Student: The target is the HotDog ACOT-type domain of mouse mitochondrial acyl-coenzyme A thioesterase 9.

Target sequence: SYIEVLLPLGTDPELRDKYVTVQNTVRFGRILEDLDSLGVLVCYMHNHNHSTKMSPLSIVTVLVDKIDMCKHSLSPEQDIKFTGHVSWVGNTSMEVKMKMFQLHNDEKYWPVLDATFVMVARDSE

Starting minibinder: QHFSYKALKKYAERGDELADVMSIKDVIAKLRRMLKEAEKKGDKSTANGLRTLLRHYENLAAN

In silico complex, binder last:
Amino acid sequence: SYIEVLLPLGTDPELRDKYVTVQNTVRFGRILEDLDSLGVLVCYMHNHNHSTKMSPLSIVTVLVDKIDMCKHSLSPEQDIKFTGHVSWVGNTSMEVKMKMFQLHNDEKYWPVLDATFVMVARDSE
Amino acid sequence: QHFSYKALKKYAERGDELADVMSIKDVIAKLRRMLKEAEKKGDKSTANGLRTLLRHYENLAAN
Repeated sequence: SYIEVLLPLGTDPELRDKYVTVQNTVRFGRILEDLDSLGVLVCYMHNHNHSTKMSPLSIVTVLVDKIDMCKHSLSPEQDIKFTGHVSWVGNTSMEVKMKMFQLHNDEKYWPVLDATFVMVARDSE
Repeated sequence: QHFSYKALKKYAERGDELADVMSIKDVIAKLRRMLKEAEKKGDKSTANGLRTLLRHYENLAAN
């Protein structure tokens, strides 16, 4: 259950404006919001595809195990690709491994970030 | 390592499952379908989680 989500920062200036500061740097807080949402998306799609017993519960991030920045820095003008998959399933938790890539020279996605989030199913209020 | 091996083995055993490559609009469409299913089943917790996800991606798609 691998998921890839494409964000066309290179060709959509209105989308890019949500991510880039006036100093032409990428807002990392926005990236963290995307990772959190992607983690939840991955879990719901995993549950949907596998009919797991976690479906009636709310899914939230409990732990950011690690975020590793790769050699390549964040670019304010290049398309972003997020990938995510469930790497482990516990009784009420899932480990989600995510990667962020950016398009390089209109040819190839280069790795920029690796993240591991632990998601937990809980009763919603 | 141990957790990663179990996940990779499970994924490899299904062999043919294609990764979902999605634009923002594709994500929204899929979430809307899943939301309708959750509402039909009366699964309020899943529906609420899906609405929160929809808000995020709809905001990304908004001008």

All structures and outcomes here are computed predictions, with no binding measured.

What does p.Leu18Ile/p.Ser45Val do to the binder?

Tutor: Leu18, in a loop, has no lasting target contact. Ser45, in helix 3, lies against target Leu57 and hydrogen-bonds to Ser124 and the Pro56 backbone. Predicted binding is essentially unchanged, so the starting design remains the running best. The pose shifts, Ile18 grazes target Tyr2, and Val45 rests against Pro56, Leu57, Ser58 and Ser124. Packing may compensate for the lost hydrogen bonds.

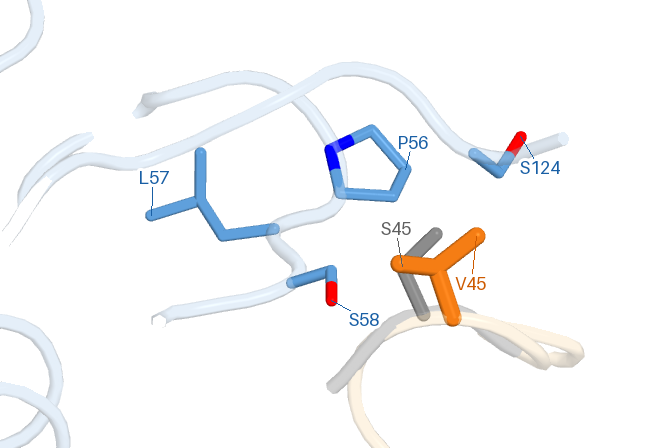
Binder p.Ser45Val by target Pro56, Leu57, Ser58 and Ser124, with the old side chain gray, the new one orange and target residues blue. The close-ups each come from a single predicted structure, whose polar contacts are dashed; the description keeps to bonds found in a majority of the models.

Student: How about p.Val21Thr/p.His56Phe?

Tutor: Val21, on the binder's strand, touches target Glu4 and Leu6. His56, in helix 3, meets target Glu33, Asp34 and Ser37, hydrogen-bonding to the last two. The pair is expected to hurt badly, and no reliable pose emerges. Threonine adds polarity at a packing site and phenylalanine cannot keep those hydrogen bonds, so either could be responsible.

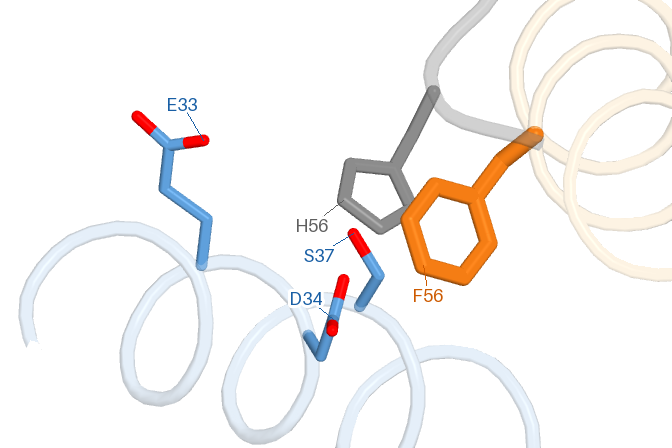
Binder p.His56Phe beside target Glu33, Asp34 and Ser37.

Student: And p.Glu37Lys/p.Gly49Ala/p.Leu53Ile?

Tutor: Glu37, in helix 2, hydrogen-bonds to target His48. In helix 3, Gly49 brushes target Tyr44, while Leu53 sits against Ser37, Val40, Leu41 and Tyr44. This variant comes out far behind in the prediction, with its placement uncertain. The charge reversal or crowding against the target helix might explain it.

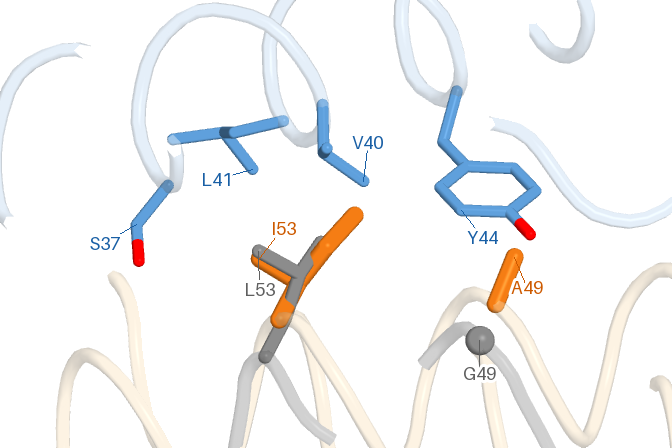
Binder p.Leu53Ile and p.Gly49Ala, overlaid on the earlier pose, with target Ser37, Val40, Leu41 and Tyr44.

Student: What happens with p.Arg14Tyr/p.Val27Ile?

Tutor: Loop residue Arg14 makes no consistent target contact, whereas Val27, in helix 2, nestles against target Val5 and Leu41. Predicted affinity is much lower, and the complex cannot be modelled with confidence. Isoleucine may overfill a snug site, though the loop replacement could also matter.

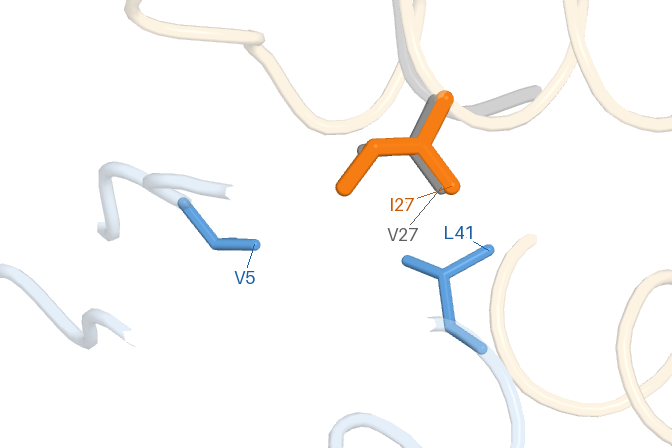
Binder p.Val27Ile next to target Val5 and Leu41.

Student: What about p.Ala12Tyr/p.Asp20Tyr/p.Ser45Val?

Tutor: Ala12, in helix 1, has no regular target partner. Asp20, on the strand, pairs its backbone with target Tyr2 and Glu4, and Ser45 bonds to Pro56 and Ser124 as before. Predicted binding is greatly improved, and this becomes the running best.

In a shifted pose, Tyr20 keeps the backbone pairing, packs against target Ser1, Ile3 and Met45, and hydrogen-bonds to Asn49. Tyr12 touches target His46, and Val45 meets Pro56, Leu57 and Ser58. Binder Leu18 also gains a backbone bond to target Tyr2. Tyr20 plausibly contributes by bridging the target's strand and helix with its ring and hydroxyl, but this step isolates no single replacement.

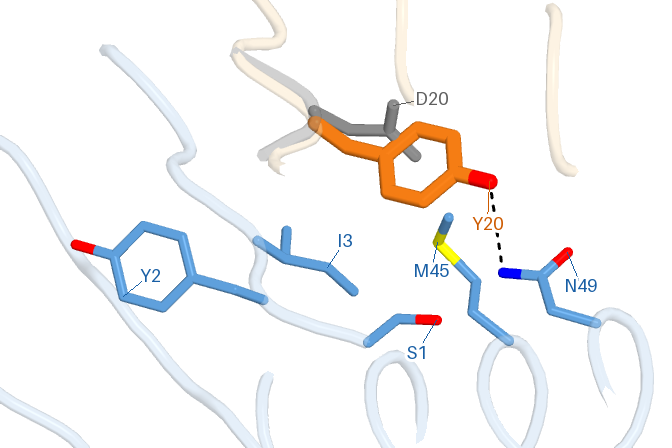
Binder p.Asp20Tyr among target Ser1, Tyr2, Ile3, Met45 and Asn49.

Student: From there, what does p.Gln1Ile/p.Met22His do?

Tutor: Gln1 only skims target Asn91. Met22, on the strand, pairs its backbone with target Glu4 and Leu6 and lays its side chain against Met45. The combination is predicted to diminish binding sharply, leaving no trustworthy pose. A rigid, polar histidine probably substitutes poorly for flexible, nonpolar methionine, although Ile1 cannot be cleared.

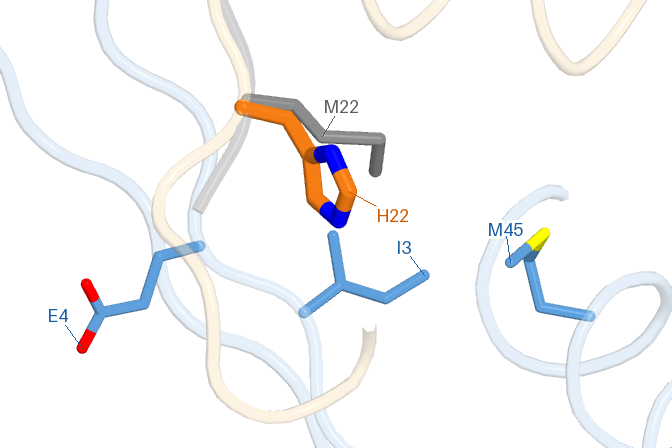
Binder p.Met22His near target Ile3, Glu4 and Met45.

Student: And p.Gln1Asn/p.Leu53Val?

Tutor: Gln1 has that faint contact with target Asn91, and Leu53 now touches Ser37, Val40 and Leu41. The variant comes out about level in the prediction and is not kept. Asn1 has no stable contact, and Val53 reaches only target Val40. The full length of leucine seems dispensable here.

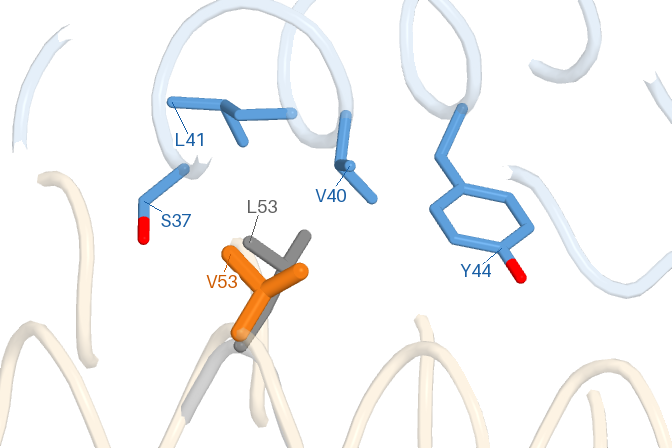
Binder p.Leu53Val facing target Ser37, Val40, Leu41 and Tyr44.

Student: What about p.Leu8Pro/p.Leu53Val?

Tutor: Leu8, in helix 1, makes no sustained target contact, and Leu53 has the same three partners. This pair comes out ahead in the prediction and becomes the running best. Val53 touches target Ser37 and Val40, while Pro8 stays off the interface. Since valine brought no gain alongside Asn1, proline may be acting through the binder's own shape, but the contacts do not explain the improvement.

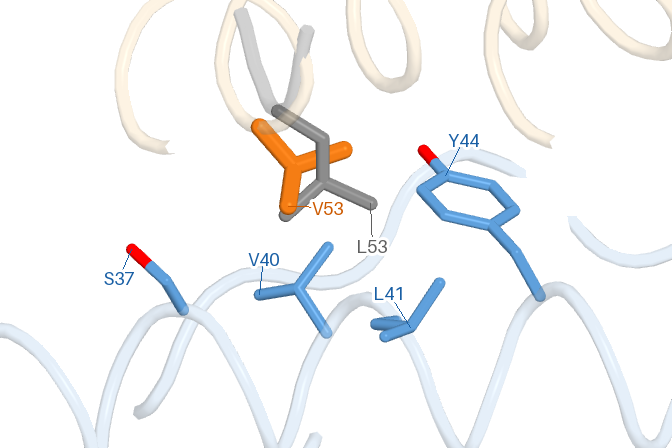
Binder p.Leu53Val with target Ser37, Val40, Leu41 and Tyr44.

Student: How does p.Glu17Gly/p.Tyr57Arg fare?

Tutor: Loop residue Glu17 lightly touches target Ser1 and Tyr2. Tyr57, in helix 3, leans on target Ser37 and Leu41. Predicted binding is severely reduced. Gly17 loses contact, and Arg57 instead meets target Glu33 and forms a salt bridge with Asp34.

The pose moves, giving binder Tyr12, Ala19 and Met22 new contacts, but Leu18 loses its backbone bond and Tyr20 loses target Ser1 and Asn49. The salt bridge apparently cannot repay the lost ring packing and strand contacts, and glycine may also loosen the loop.

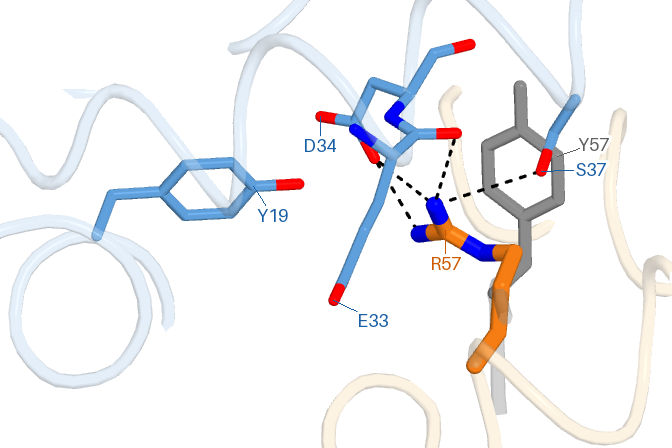
Binder p.Tyr57Arg, with the old binder overlaid on the new pose, near target Tyr19, Glu33, Asp34 and Ser37.

Student: What of p.Leu18Ile/p.Tyr57Glu/p.Asn59Gln?

Tutor: Leu18 bonds through its backbone to target Tyr2, Tyr57 covers Ser37 and Leu41, and Asn59, in helix 3, has a backbone hydrogen bond to Lys18. Together these are expected to hurt greatly, and no dependable pose results. Ile18 was tolerated earlier, so suspicion leans toward Glu57, which removes the ring and puts negative charge near target Asp34.

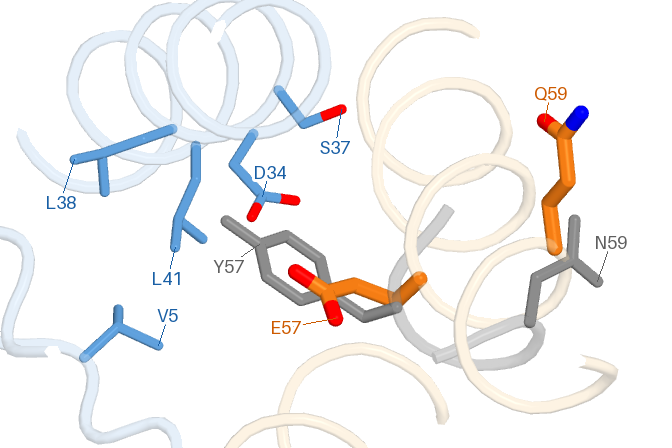
Binder p.Tyr57Glu and p.Asn59Gln, overlaid on the earlier pose, with target Val5, Asp34, Ser37, Leu38 and Leu41.

Student: And p.Tyr12Ala/p.Val45Thr/p.His56Tyr?

Tutor: In the running best, Tyr12 no longer holds a target contact, Val45 touches only Pro56, and His56 still bonds to Asp34 and Ser37. Predicted affinity is about the same, so nothing is carried forward. Ala12 grazes target Ser87, and Thr45 meets Pro56, Leu57 and Ser58. Tyr56 keeps histidine's packing partners and hydrogen-bonds to Asp34, while binder Tyr57 gains a bond to the target's Leu38 backbone. A polar ring seems sufficient at 56, and Tyr12 looks dispensable.

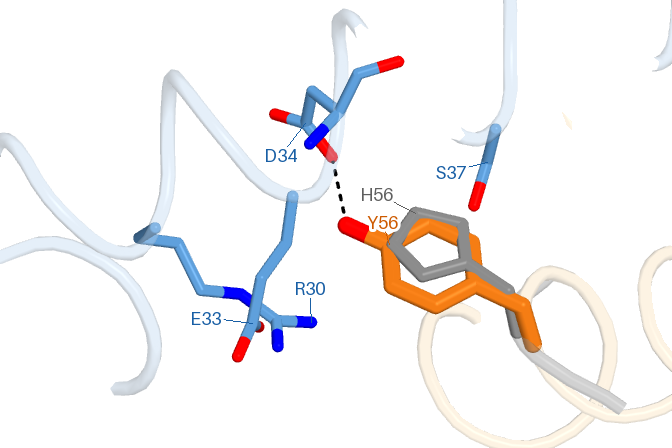
Binder p.His56Tyr beside target Arg30, Glu33, Asp34 and Ser37.

Student: What does p.Tyr12His/p.Tyr57Ile give?

Tutor: Tyr12 is free of steady target contacts, and Tyr57 lies on Ser37 and Leu41. Predicted affinity is far lower, with no convincing pose. Since position 12 tolerated alanine, Ile57 is the likelier cause. Along with the arginine and glutamate variants, this suggests that the site needs tyrosine's broad ring, and that hydrophobicity alone is not enough.

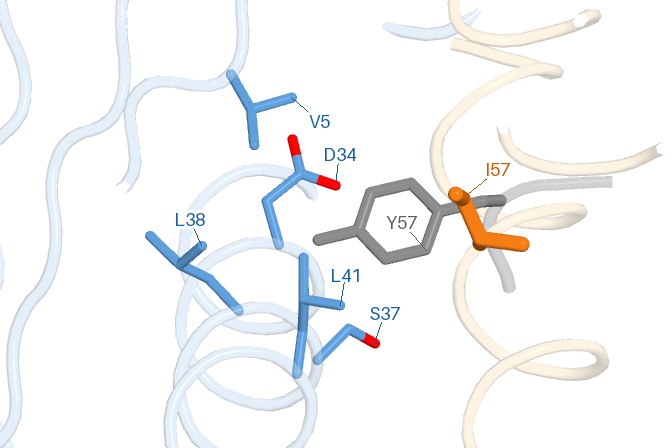
Binder p.Tyr57Ile, overlaid on the earlier pose, with target Val5, Asp34, Ser37, Leu38 and Leu41.

Student: How about p.Tyr5Leu/p.Leu18Arg?

Tutor: Tyr5, in a loop, has no persistent target contact, and Leu18 has its backbone bond to target Tyr2. Predicted binding is effectively unchanged, and the running best stands. Leu5 stays uninvolved and Arg18 preserves the bond, presumably because backbone pairing asks little of this side chain.

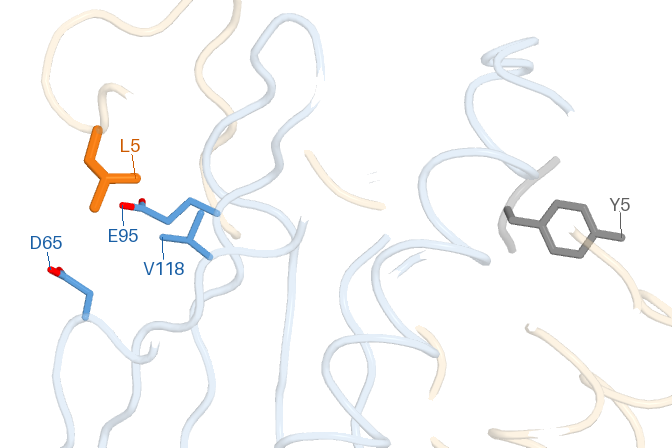
Binder p.Tyr5Leu, with the old binder overlaid on the new pose, and target Asp65, Glu95 and Val118.

Student: And p.Tyr20Glu/p.Val27Gly/p.Thr46Arg?

Tutor: Besides pairing with the target strand, Tyr20 contacts Ser1, Met45 and Asn49. Val27 sits against target Val5 and Leu41, and Thr46, in helix 3, against Tyr44. The trio is predicted to diminish binding drastically, and the binder has no assured placement. Removing a ring, emptying a nonpolar site and adding a bulky charge could each do damage.

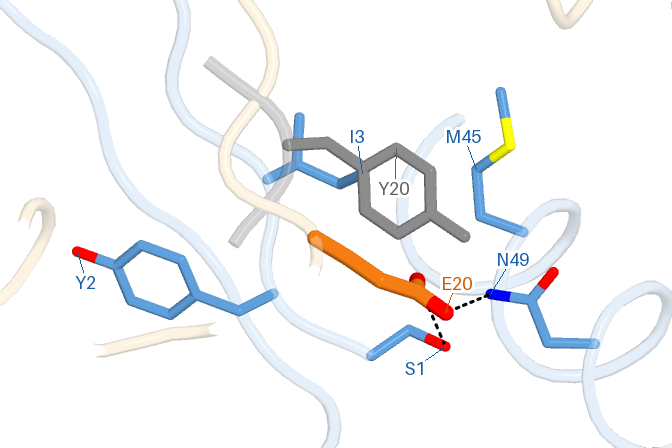
Binder p.Tyr20Glu among target Ser1, Tyr2, Ile3, Met45 and Asn49.

Student: What happens with p.Gly49Ala/p.His56Phe?

Tutor: Gly49 just reaches target Tyr44, and His56 hydrogen-bonds to Asp34 and Ser37. This pair comes out behind in the prediction. Ala49 presses on Tyr44, and Phe56 keeps the packing without the hydrogen bonds. Binder Val27 and Tyr57 lose target Leu41, and binder Met34 loses His48. Given that tyrosine was tolerated at 56, the missing polar group may matter, though alanine could also be nudging the helices apart.

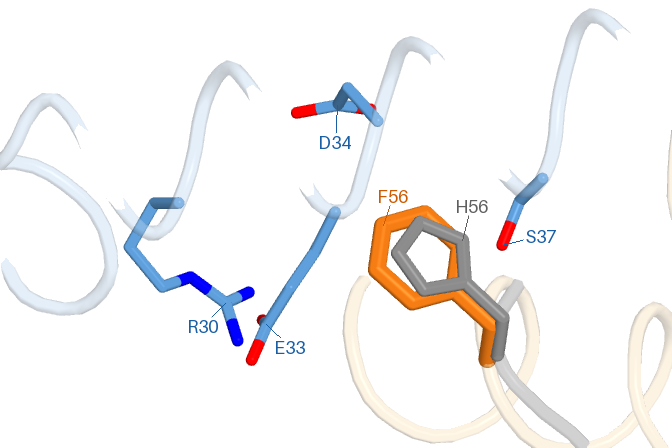
Binder p.His56Phe near target Arg30, Glu33, Asp34 and Ser37.

Student: What about p.Leu60Tyr/p.Asn63Gln?

Tutor: Leu60, in helix 3, fits against target Leu15, Tyr19 and Arg30, with a backbone bond to Lys18. Terminal Asn63 touches target Glu14. Predicted binding is reduced. Tyr60 contacts target Leu7 and Leu15 and hydrogen-bonds to Tyr19, Arg30 and Asp34, while Gln63 moves to Lys18. However, binder Ile24 loses Leu15, and Asn59 and Ala62 lose their backbone bonds to Lys18. The larger ring may displace the helix end, costing more than its new bonds provide.

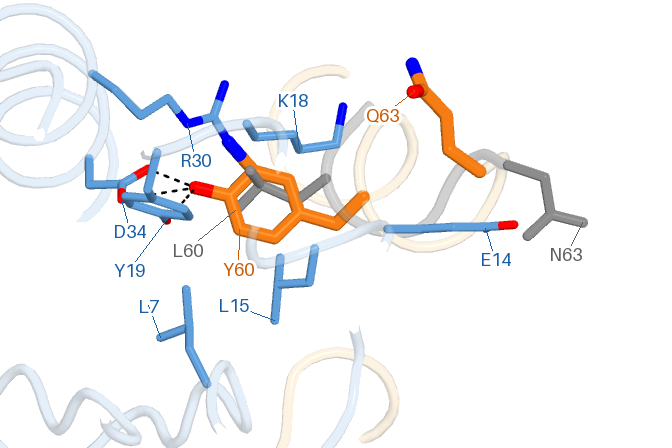
Binder p.Leu60Tyr and p.Asn63Gln with target Leu7, Glu14, Leu15, Lys18, Tyr19, Arg30 and Asp34.

Student: Which design is best overall?

Tutor: The one carrying p.Leu8Pro/p.Ala12Tyr/p.Asp20Tyr/p.Ser45Val/p.Leu53Val. Its predicted binding is greatly improved over the start, and its interface is modelled with confidence.

Final sequence: QHFSYKAPKKYYERGDELAYVMSIKDVIAKLRRMLKEAEKKGDKVTANGLRTVLRHYENLAAN

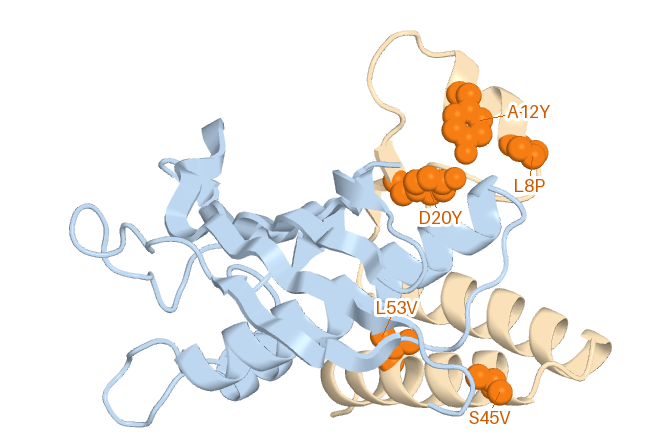
The whole final complex, with the target pale blue, the binder pale orange and side chains that differ from the start as orange spheres.

Student: So what does this target want from a binder?

Tutor: The predictions favor backbone pairing from binder positions 18, 20 and 22 to target Tyr2, Glu4 and Leu6, with tyrosine at 20 reaching Met45 and Asn49. They favor nonpolar side chains at binder 21, 22, 24, 27, 31, 34, 50 and 53, covering the target strand and helical residues Leu15, Val40, Leu41, Tyr44 and Met45.

In helix 3, they favor a hydrogen-bonding ring at 56 for target Asp34, tyrosine at 57 over Ser37 and Leu41, and leucine at 60, with the nearby backbone bonded to Lys18. Binder positions 5, 12, 18 and 45 appear more forgiving.

They argue against arginine, glutamate or isoleucine at 57, phenylalanine at 56, histidine at 22, resizing Val27 and enlarging Gly49 or Leu60. Each of these came with other replacements, so the individual lessons remain inferences.